# Designing a minibinder against the flagellar export chaperone FliS

The target is the flagellar export chaperone FliS from Rhodospirillales.

Target sequence: MEMNAYRETLFDGAADIAWLTQGWRGLRLYGRKARAAILDGDAAAKAAMIHRADQLLNVMSGILDSSDASELGQRLMTLYTALRYDLLRANAENSLAALDDYESALARLDRDMIKSSESARLP

Starting minibinder: MSKAEKAFNAFMASQAKKAMKKALKEIKKEYPKINIKLARKLLKLFIQYKKDQREWRKTHGKGDDQ

Folding the sequences together gives this model.
């Protein structure tokens, strides 16, 4: 694996928010996989995909908490907490509606983050 | 698993470790305040995400994950 390809895979895009957007793509993928697992009646796959999304949210929250006290960072922390609650509901209740809430929140985040990066710089 | 497959997997794992270490040094230069232990965990989760994305694309096509 070449270093440039490895780095492009992990932190592609604008340097200010590239790792955030990769994280959000992961969250979206795992939501889609969890939805497919619920529809297939595959409780083990559902739990595994939700766990991977939750792990990602946990680490991303920890990074923001330890390195970013800005208003944007605080808004992201609040949003990540809500997403973890949606995943908890989806897992406990096999709830497609909870996954709808989760995916809607992620879609709104992408729009808001695009606006934010155009008007402000991130570290 | 064959001996050749084990040797290939060990080589690939060693290359991934070297790439990870270099990526973390580059990240630290750009983001000096980043918690390096959490950054390492994030990179590992991104590697798993890319694996999962490739599996998803095999059954759903590239356009489905946009």
């Amino acid at each position: 694996m070449e270093m440039n390809a490895y780095r492009e895979t992990l932190f592609d895009g604008a340097a200010d928010i590239a790792w955030l957007t990769q994280g959000w793509r992961g969250l979206r993928l795992y939501g889609r996989k969890a939805r497919a697992a619920i529809l297939d009646g595959d409780a083990a796959a559902k739990a595994a995909m939700i766990h991977r999304a939750d792990q990602l949210l946990n680490v991303m929250s920890g990074i923001l908490d330890s390195s970013d006290a800005s208003e944007l960072g605080q808004r992201l922390m609040t949003l990540y907490t809500a997403l973890r609650y949606d995943l908890l509901r989806a897992n406990a209740e096999n709830s497609l509606a909870a996954l709808d809430d989760y995916e809607s929140a992620l879609a709104r985040l992408d729009r808001d983050m695009i606006k934010s990066s155009e008007s402000a710089r991130l570290p | 698993m064959s001996k050749a497959e084990k040797a290939f997997n060990a080589f690939m794992a060693s290359q991934a470790k070297k790439a990870m270490k270099k990526a973390l040094k580059e990240i630290k230069k750009e983001y000096p305040k980043i918690n390096i232990k959490l950054a390492r965990k994030l990179l590992k989760l991104f590697i798993q995400y890319k694996k999962d994305q490739r599996e998803w694309r095999k059954t759903h096509g590239k356009g489905d994950d946009q």

All structures and outcomes here are computed rather than measured, so every claim about binding is a prediction.

## The binder's third helix

The first mutant swaps L to D at position 42, where the binder's leucine rests against the target's W19, V59 and I63. It scores far below the starting design, which remains the baseline. No reliable bound arrangement emerges, probably because burying a charged aspartate among these hydrophobic side chains is costly.

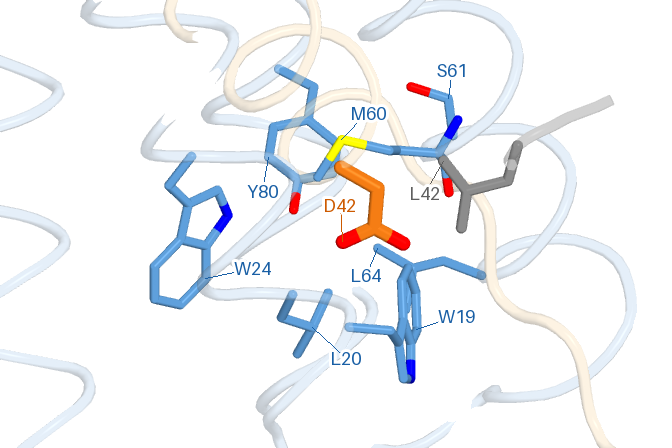
L to D at position 42, overlaid on the earlier pose, with the old side chain in gray, the new one in orange and target residues including W19, M60 and L64 in blue. The close-ups each come from a single predicted structure, whose polar contacts are dashed; the description keeps to bonds found in a majority of the models.

The next mutant pairs K to R at position 33 with D to N at position 52. The binder's K33 is a loop residue with no steady partner, while its D52 forms a salt bridge to target R52, packs against and hydrogen-bonds to target Y30, and makes a backbone hydrogen bond with target K33. The pair is predicted to weaken binding greatly, and the binder cannot be placed with confidence. Losing the salt bridge is a plausible cause, but neither swap is tested alone.

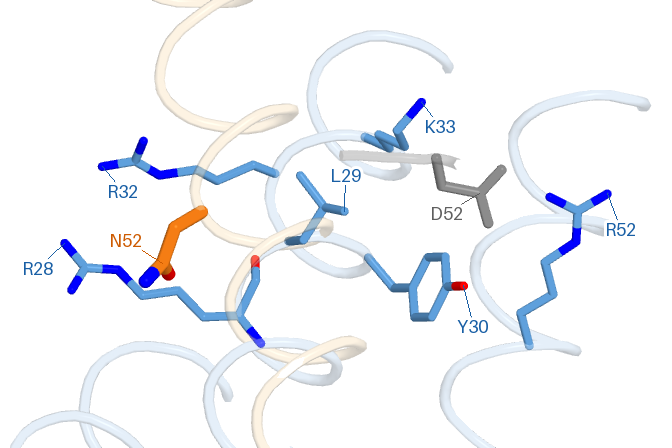
D to N at position 52, overlaid on the earlier pose, near target Y30, K33 and R52.

## The third helix and its flanking loops

Now A to V at position 39 comes with Q to E at position 66. Binder A39 grazes target I63 from the third helix, and Q66, at the tip of the binder's tail, makes a backbone hydrogen bond with target R28. This mutant is predicted to bind more tightly and becomes the baseline.

V39 still only grazes I63, and E66 keeps just a faint contact with R28, but binder I34 now settles against I63 too. Better cover for that hydrophobic residue may help, as may extra negative charge near the target's arginines. Neither swap can claim the credit alone.

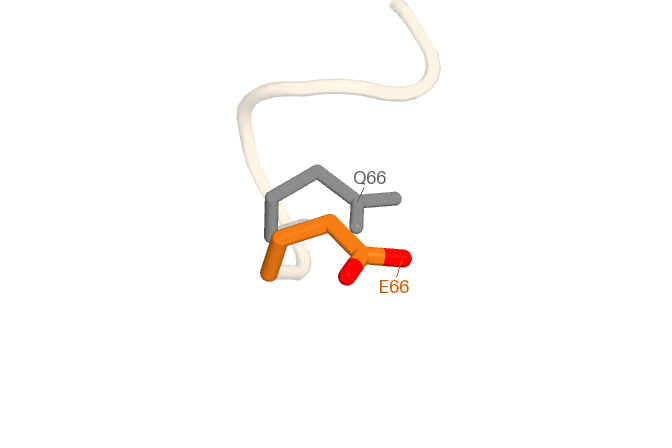
Q to E at position 66, with no target residue close enough to draw.

In the loop before the third helix, N to H at position 35 replaces a residue that brushes target S66. The swap is expected to hurt badly and is dropped. The histidine finds no steady partner and the binder shifts on the target. So faint a contact hardly explains the loss, though asparagine may support a loop shape that histidine does not.

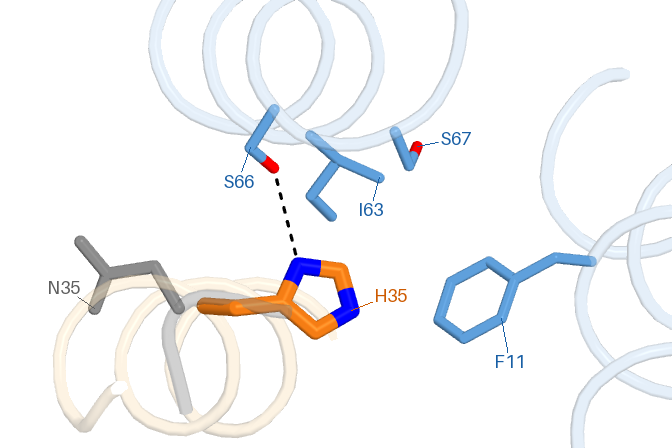
N to H at position 35, with target F11, I63, S66 and S67.

D to E at position 52 lengthens the binder's acidic side chain facing target Y30, K33 and R52. The mutant scores below the baseline, so aspartate stays. Glutamate keeps all those partners, but binder E55 loses a salt bridge to target K33, and binder D64 loses its backbone hydrogen bond to target R32. The charge seems to suit this site, while the extra length may nudge neighboring residues out of place.

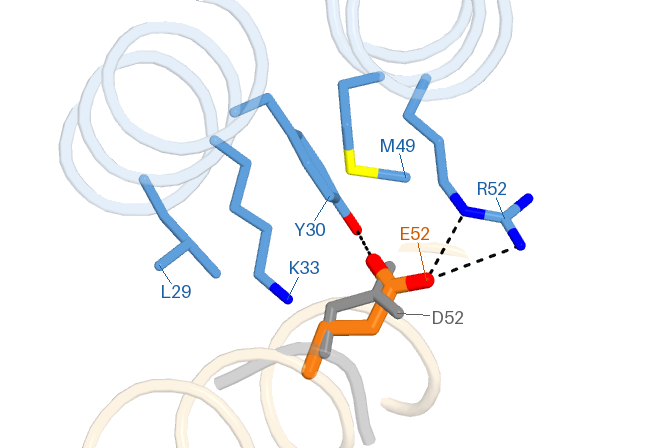
D to E at position 52, among target L29, Y30, K33 and R52.

In the tail, D to S at position 65 replaces an aspartate in light contact with target L29 and R32. This is predicted to weaken binding and is not kept. The serine makes no lasting contact, and although binder E66 gains a salt bridge to R32, binder D64 again loses its backbone bond to that arginine. The tail appears to rearrange into a less favorable position.

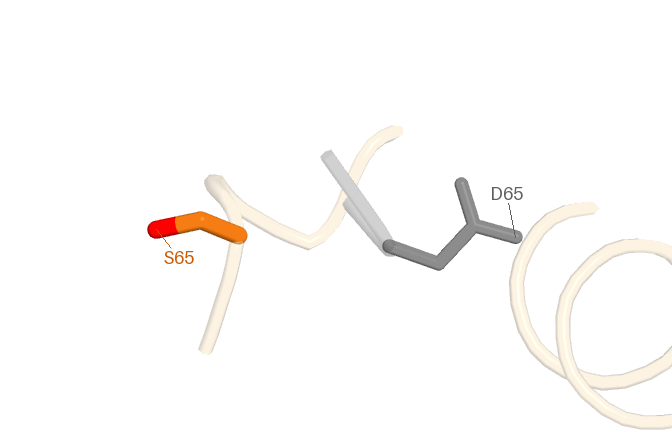
D to S at position 65, with the old binder overlaid on the new pose and no target residue near enough to show.

## The first helix

E to A at position 5 trims a binder glutamate that lies against target A14 and A15. The swap is predicted to strengthen binding, and it joins V39 and E66 in the baseline. The alanine keeps only the contact with A15. A small nonpolar group may suit this spot better than an acid, especially with the target's D16 next along the chain. Binder E55 loses its salt bridge to target K33 here too, which suggests that this bridge is dispensable.

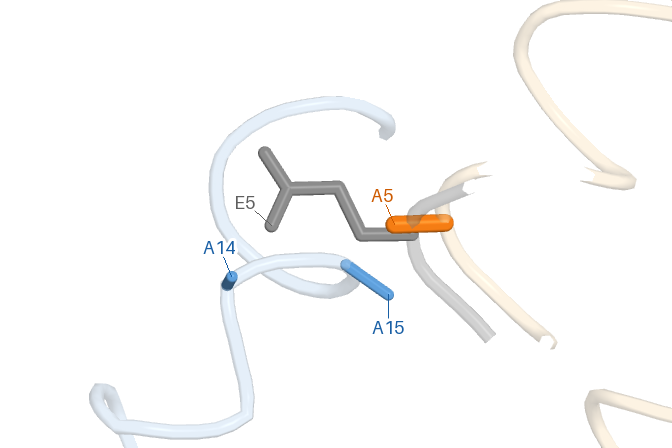
E to A at position 5, beside target A14 and A15.

## Along the third helix to the tail

I to V at position 47 shortens a third-helix residue that has no steady contact with FliS. The mutant scores about level with the baseline, which stays as it is. Valine finds no partner either, which likely explains the tolerance, and binder Y31 slips off target A15 at no evident cost.

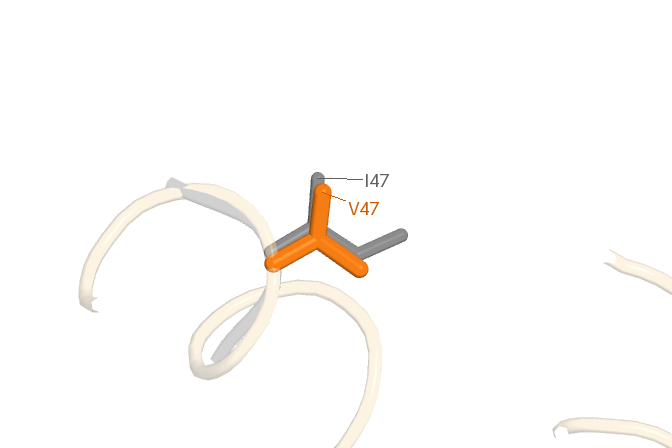
I to V at position 47, with no target residue within drawing range.

D to S at position 64 alters the tail residue that makes the backbone hydrogen bond to target R32. It is predicted to be harmless, but offers no gain and is not adopted. Serine keeps the bond, as one would expect if the side chain plays little part.

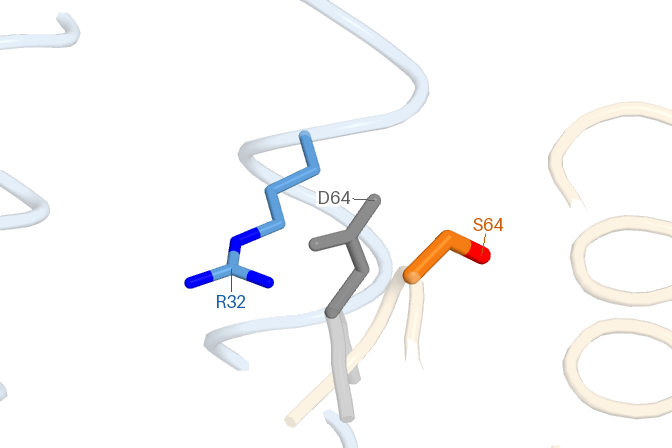
D to S at position 64, next to target R32.

Another mutant combines T to I at position 59, late in the third helix, with K to P at position 62, in the tail. Neither original residue holds a contact with the target. Predicted binding is essentially unchanged, and the baseline stands. The new residues also lack partners, probably the reason they matter so little, and binder Y31 again lets go of target A15.

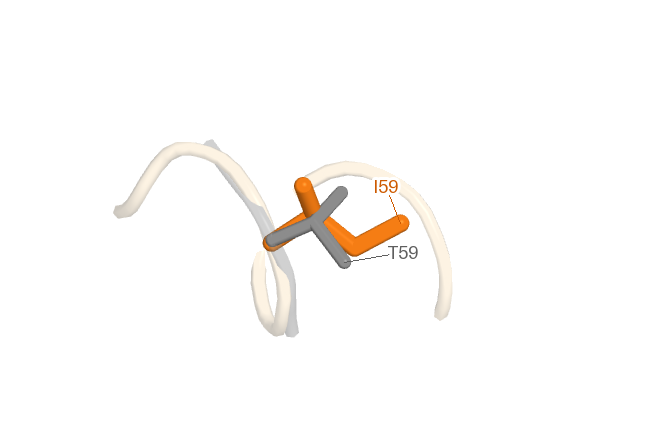
T to I at position 59, with no target residue close enough to appear.

## The loop around position 31 and the wider interface

Y to Q at position 31 replaces a binder loop tyrosine that nestles against target G13, A15 and D16. The mutant scores far below the baseline. Glutamine makes no steady contact, the binder shifts, and F8 in its first helix loses its hold on target A18, W19 and Q22. The tyrosine may be an anchor that helps keep the first helix in place.

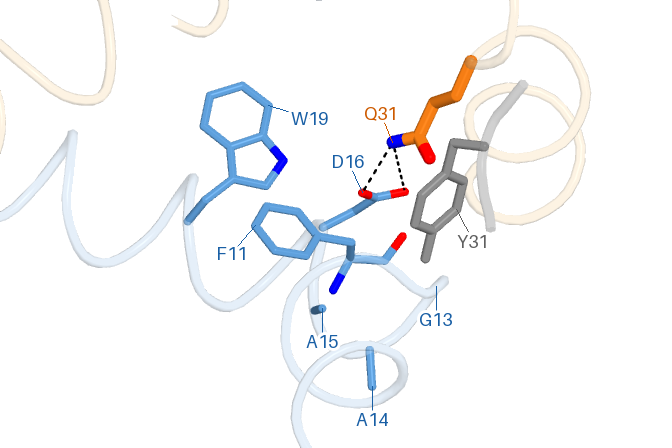
Y to Q at position 31, with target residues including G13, A15, D16 and W19.

The same Y to Q at position 31 now comes with D to S at position 64, changing both that loop contact and the tail residue bonded to target R32. This mutant is predicted to bind much more weakly than the baseline. S64 keeps the backbone bond, but Q31 has no partner and binder F8 loses the same packing. In the shifted pose, binder L43 meets target M3, Y6 and L10, apparently without making up the loss. The single swaps point to position 31 as the cause.

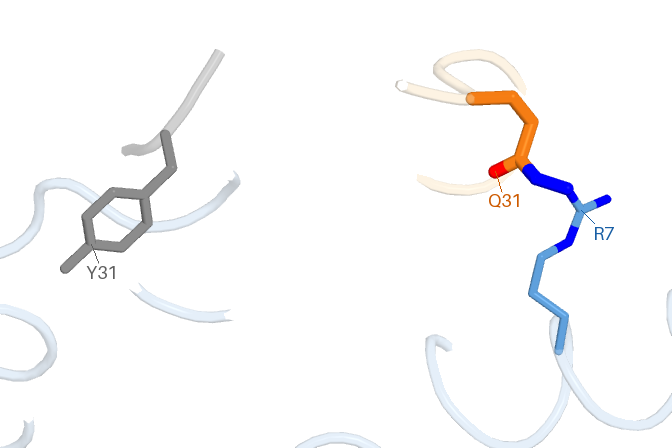
Y to Q at position 31, with the old binder overlaid on the new pose and target R7 shown.

Y to R at position 31 puts a long, positive side chain where the ring meets target G13, A15 and D16. It is predicted to be very harmful. Arginine could in principle pair with D16, but it only skims target S66 as the binder moves. Binder L38 picks up target V59, while F8 is dislodged again, consistent with a lost anchor.

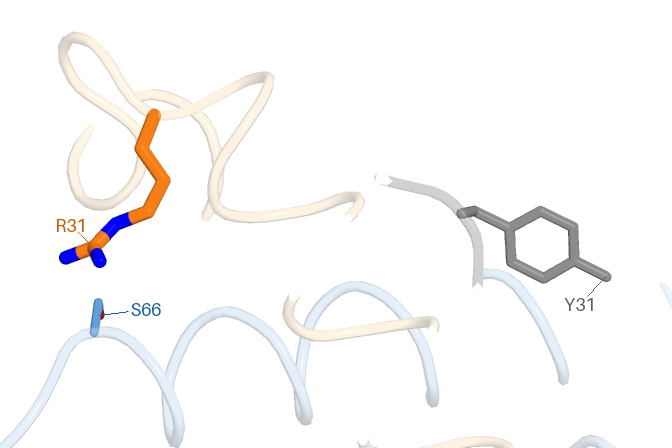
Y to R at position 31, with the old binder overlaid on the new pose, near target S66.

Back in the tail, D to A at position 64 leaves just a methyl side chain on the residue bonded to target R32. The mutant scores on a par with the baseline and is not carried forward. The bond survives, although binder Y31 loses touch with target A15. Alanine's side chain cannot hydrogen-bond, which supports the idea that the main chain does the work here.

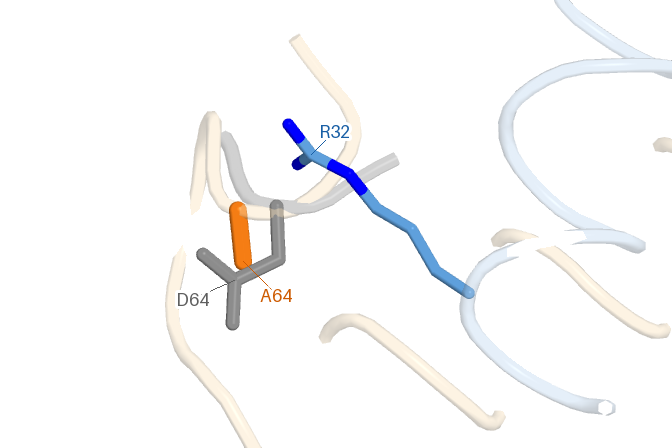
D to A at position 64, beside target R32.

Next, Y to Q at position 31 is paired with K to G at position 33. In the baseline, the tyrosine lies against target G13, A15 and D16, and the lysine brushes target S66. The pair is predicted to be harmless, and the baseline is unchanged.

Q31 now hydrogen-bonds to target D16, while G33 still brushes S66. Since the glutamine swap alone scores so poorly, the glycine accounts for the recovery. Its flexibility may let the loop bring glutamine within reach of D16, offering another way to anchor this region.

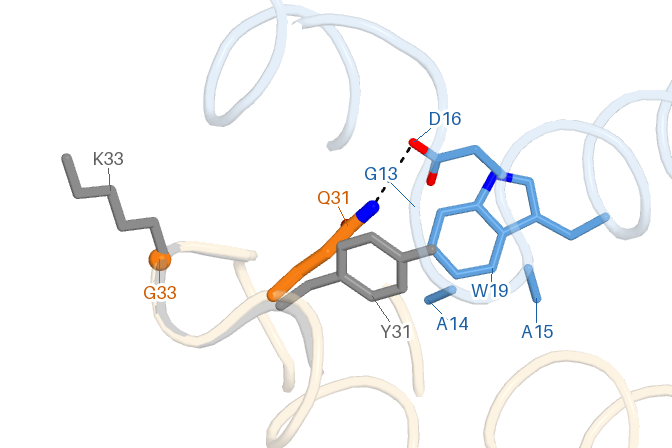
Y to Q at position 31 and K to G at position 33, with target G13, A14, A15, D16 and W19.

Y to A at position 31 comes with F to L at position 46. The tyrosine covers target G13, A15 and D16, and the third-helix phenylalanine sits against target Q22, G23 and L56. Together the swaps are expected to hurt severely, and neither is kept.

A31 has no steady partner, and L46 retains only Q22. The pose shifts and binder F8 loses its packing, though binder K50 gains a hydrogen bond to target Q22. Losing the loop anchor could be enough to explain this, so the cost of the leucine is unknown.

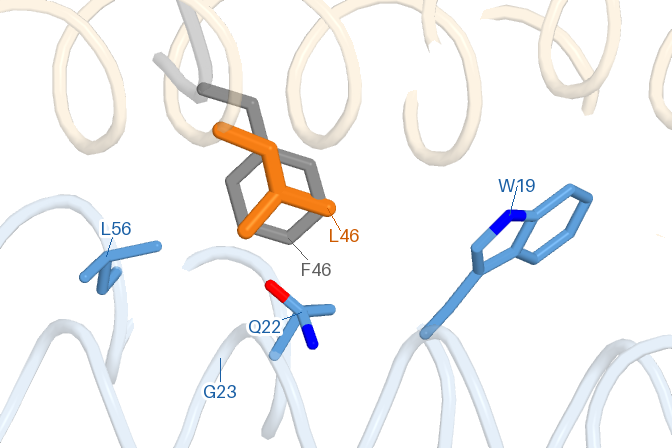
F to L at position 46, among target W19, Q22, G23 and L56.

## The whole interface

The best design carries E to A at position 5, A to V at position 39 and Q to E at position 66. It scores far above the start, and its interface is predicted with confidence.

Final sequence: MSKAAKAFNAFMASQAKKAMKKALKEIKKEYPKINIKLVRKLLKLFIQYKKDQREWRKTHGKGDDE

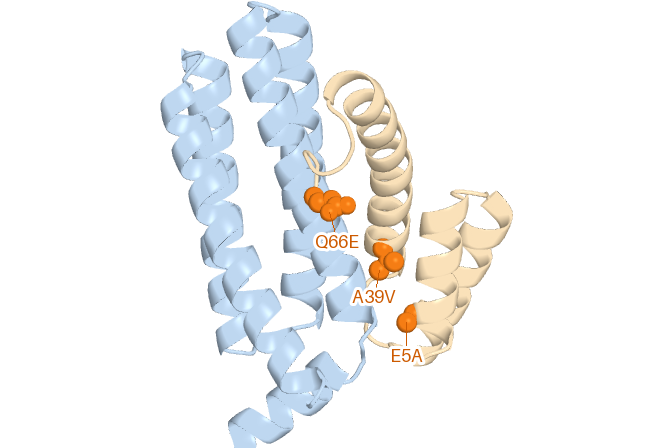
The final complex, with the target in pale blue, the binder in pale orange and the side chains changed at positions 5, 39 and 66 as orange spheres.

The predictions favor a hydrophobic face on the third helix. Binder L38, V39, L42, L45 and F46, helped by I34 in the loop, cover the target surface around L56, V59 and I63. Farther along, the binder's aromatic Y49 and W56 lie against target L29 and its neighbors, though neither is varied here. Binder position 52 does best with a short acidic side chain facing target Y30 and R52.

Elsewhere, they favor a small nonpolar residue at binder position 5, the F8 ring seated against target W19, and an anchor at position 31, either tyrosine or glutamine accompanied by G33. In the tail, aspartate is preferred to serine at 65, while position 64 accepts aspartate, serine or alanine, each keeping the backbone bond to target R32. The predictions argue against an acid at position 42, histidine at 35, a longer acid at 52, and any swap at 31 that leaves the loop without a hold on the target.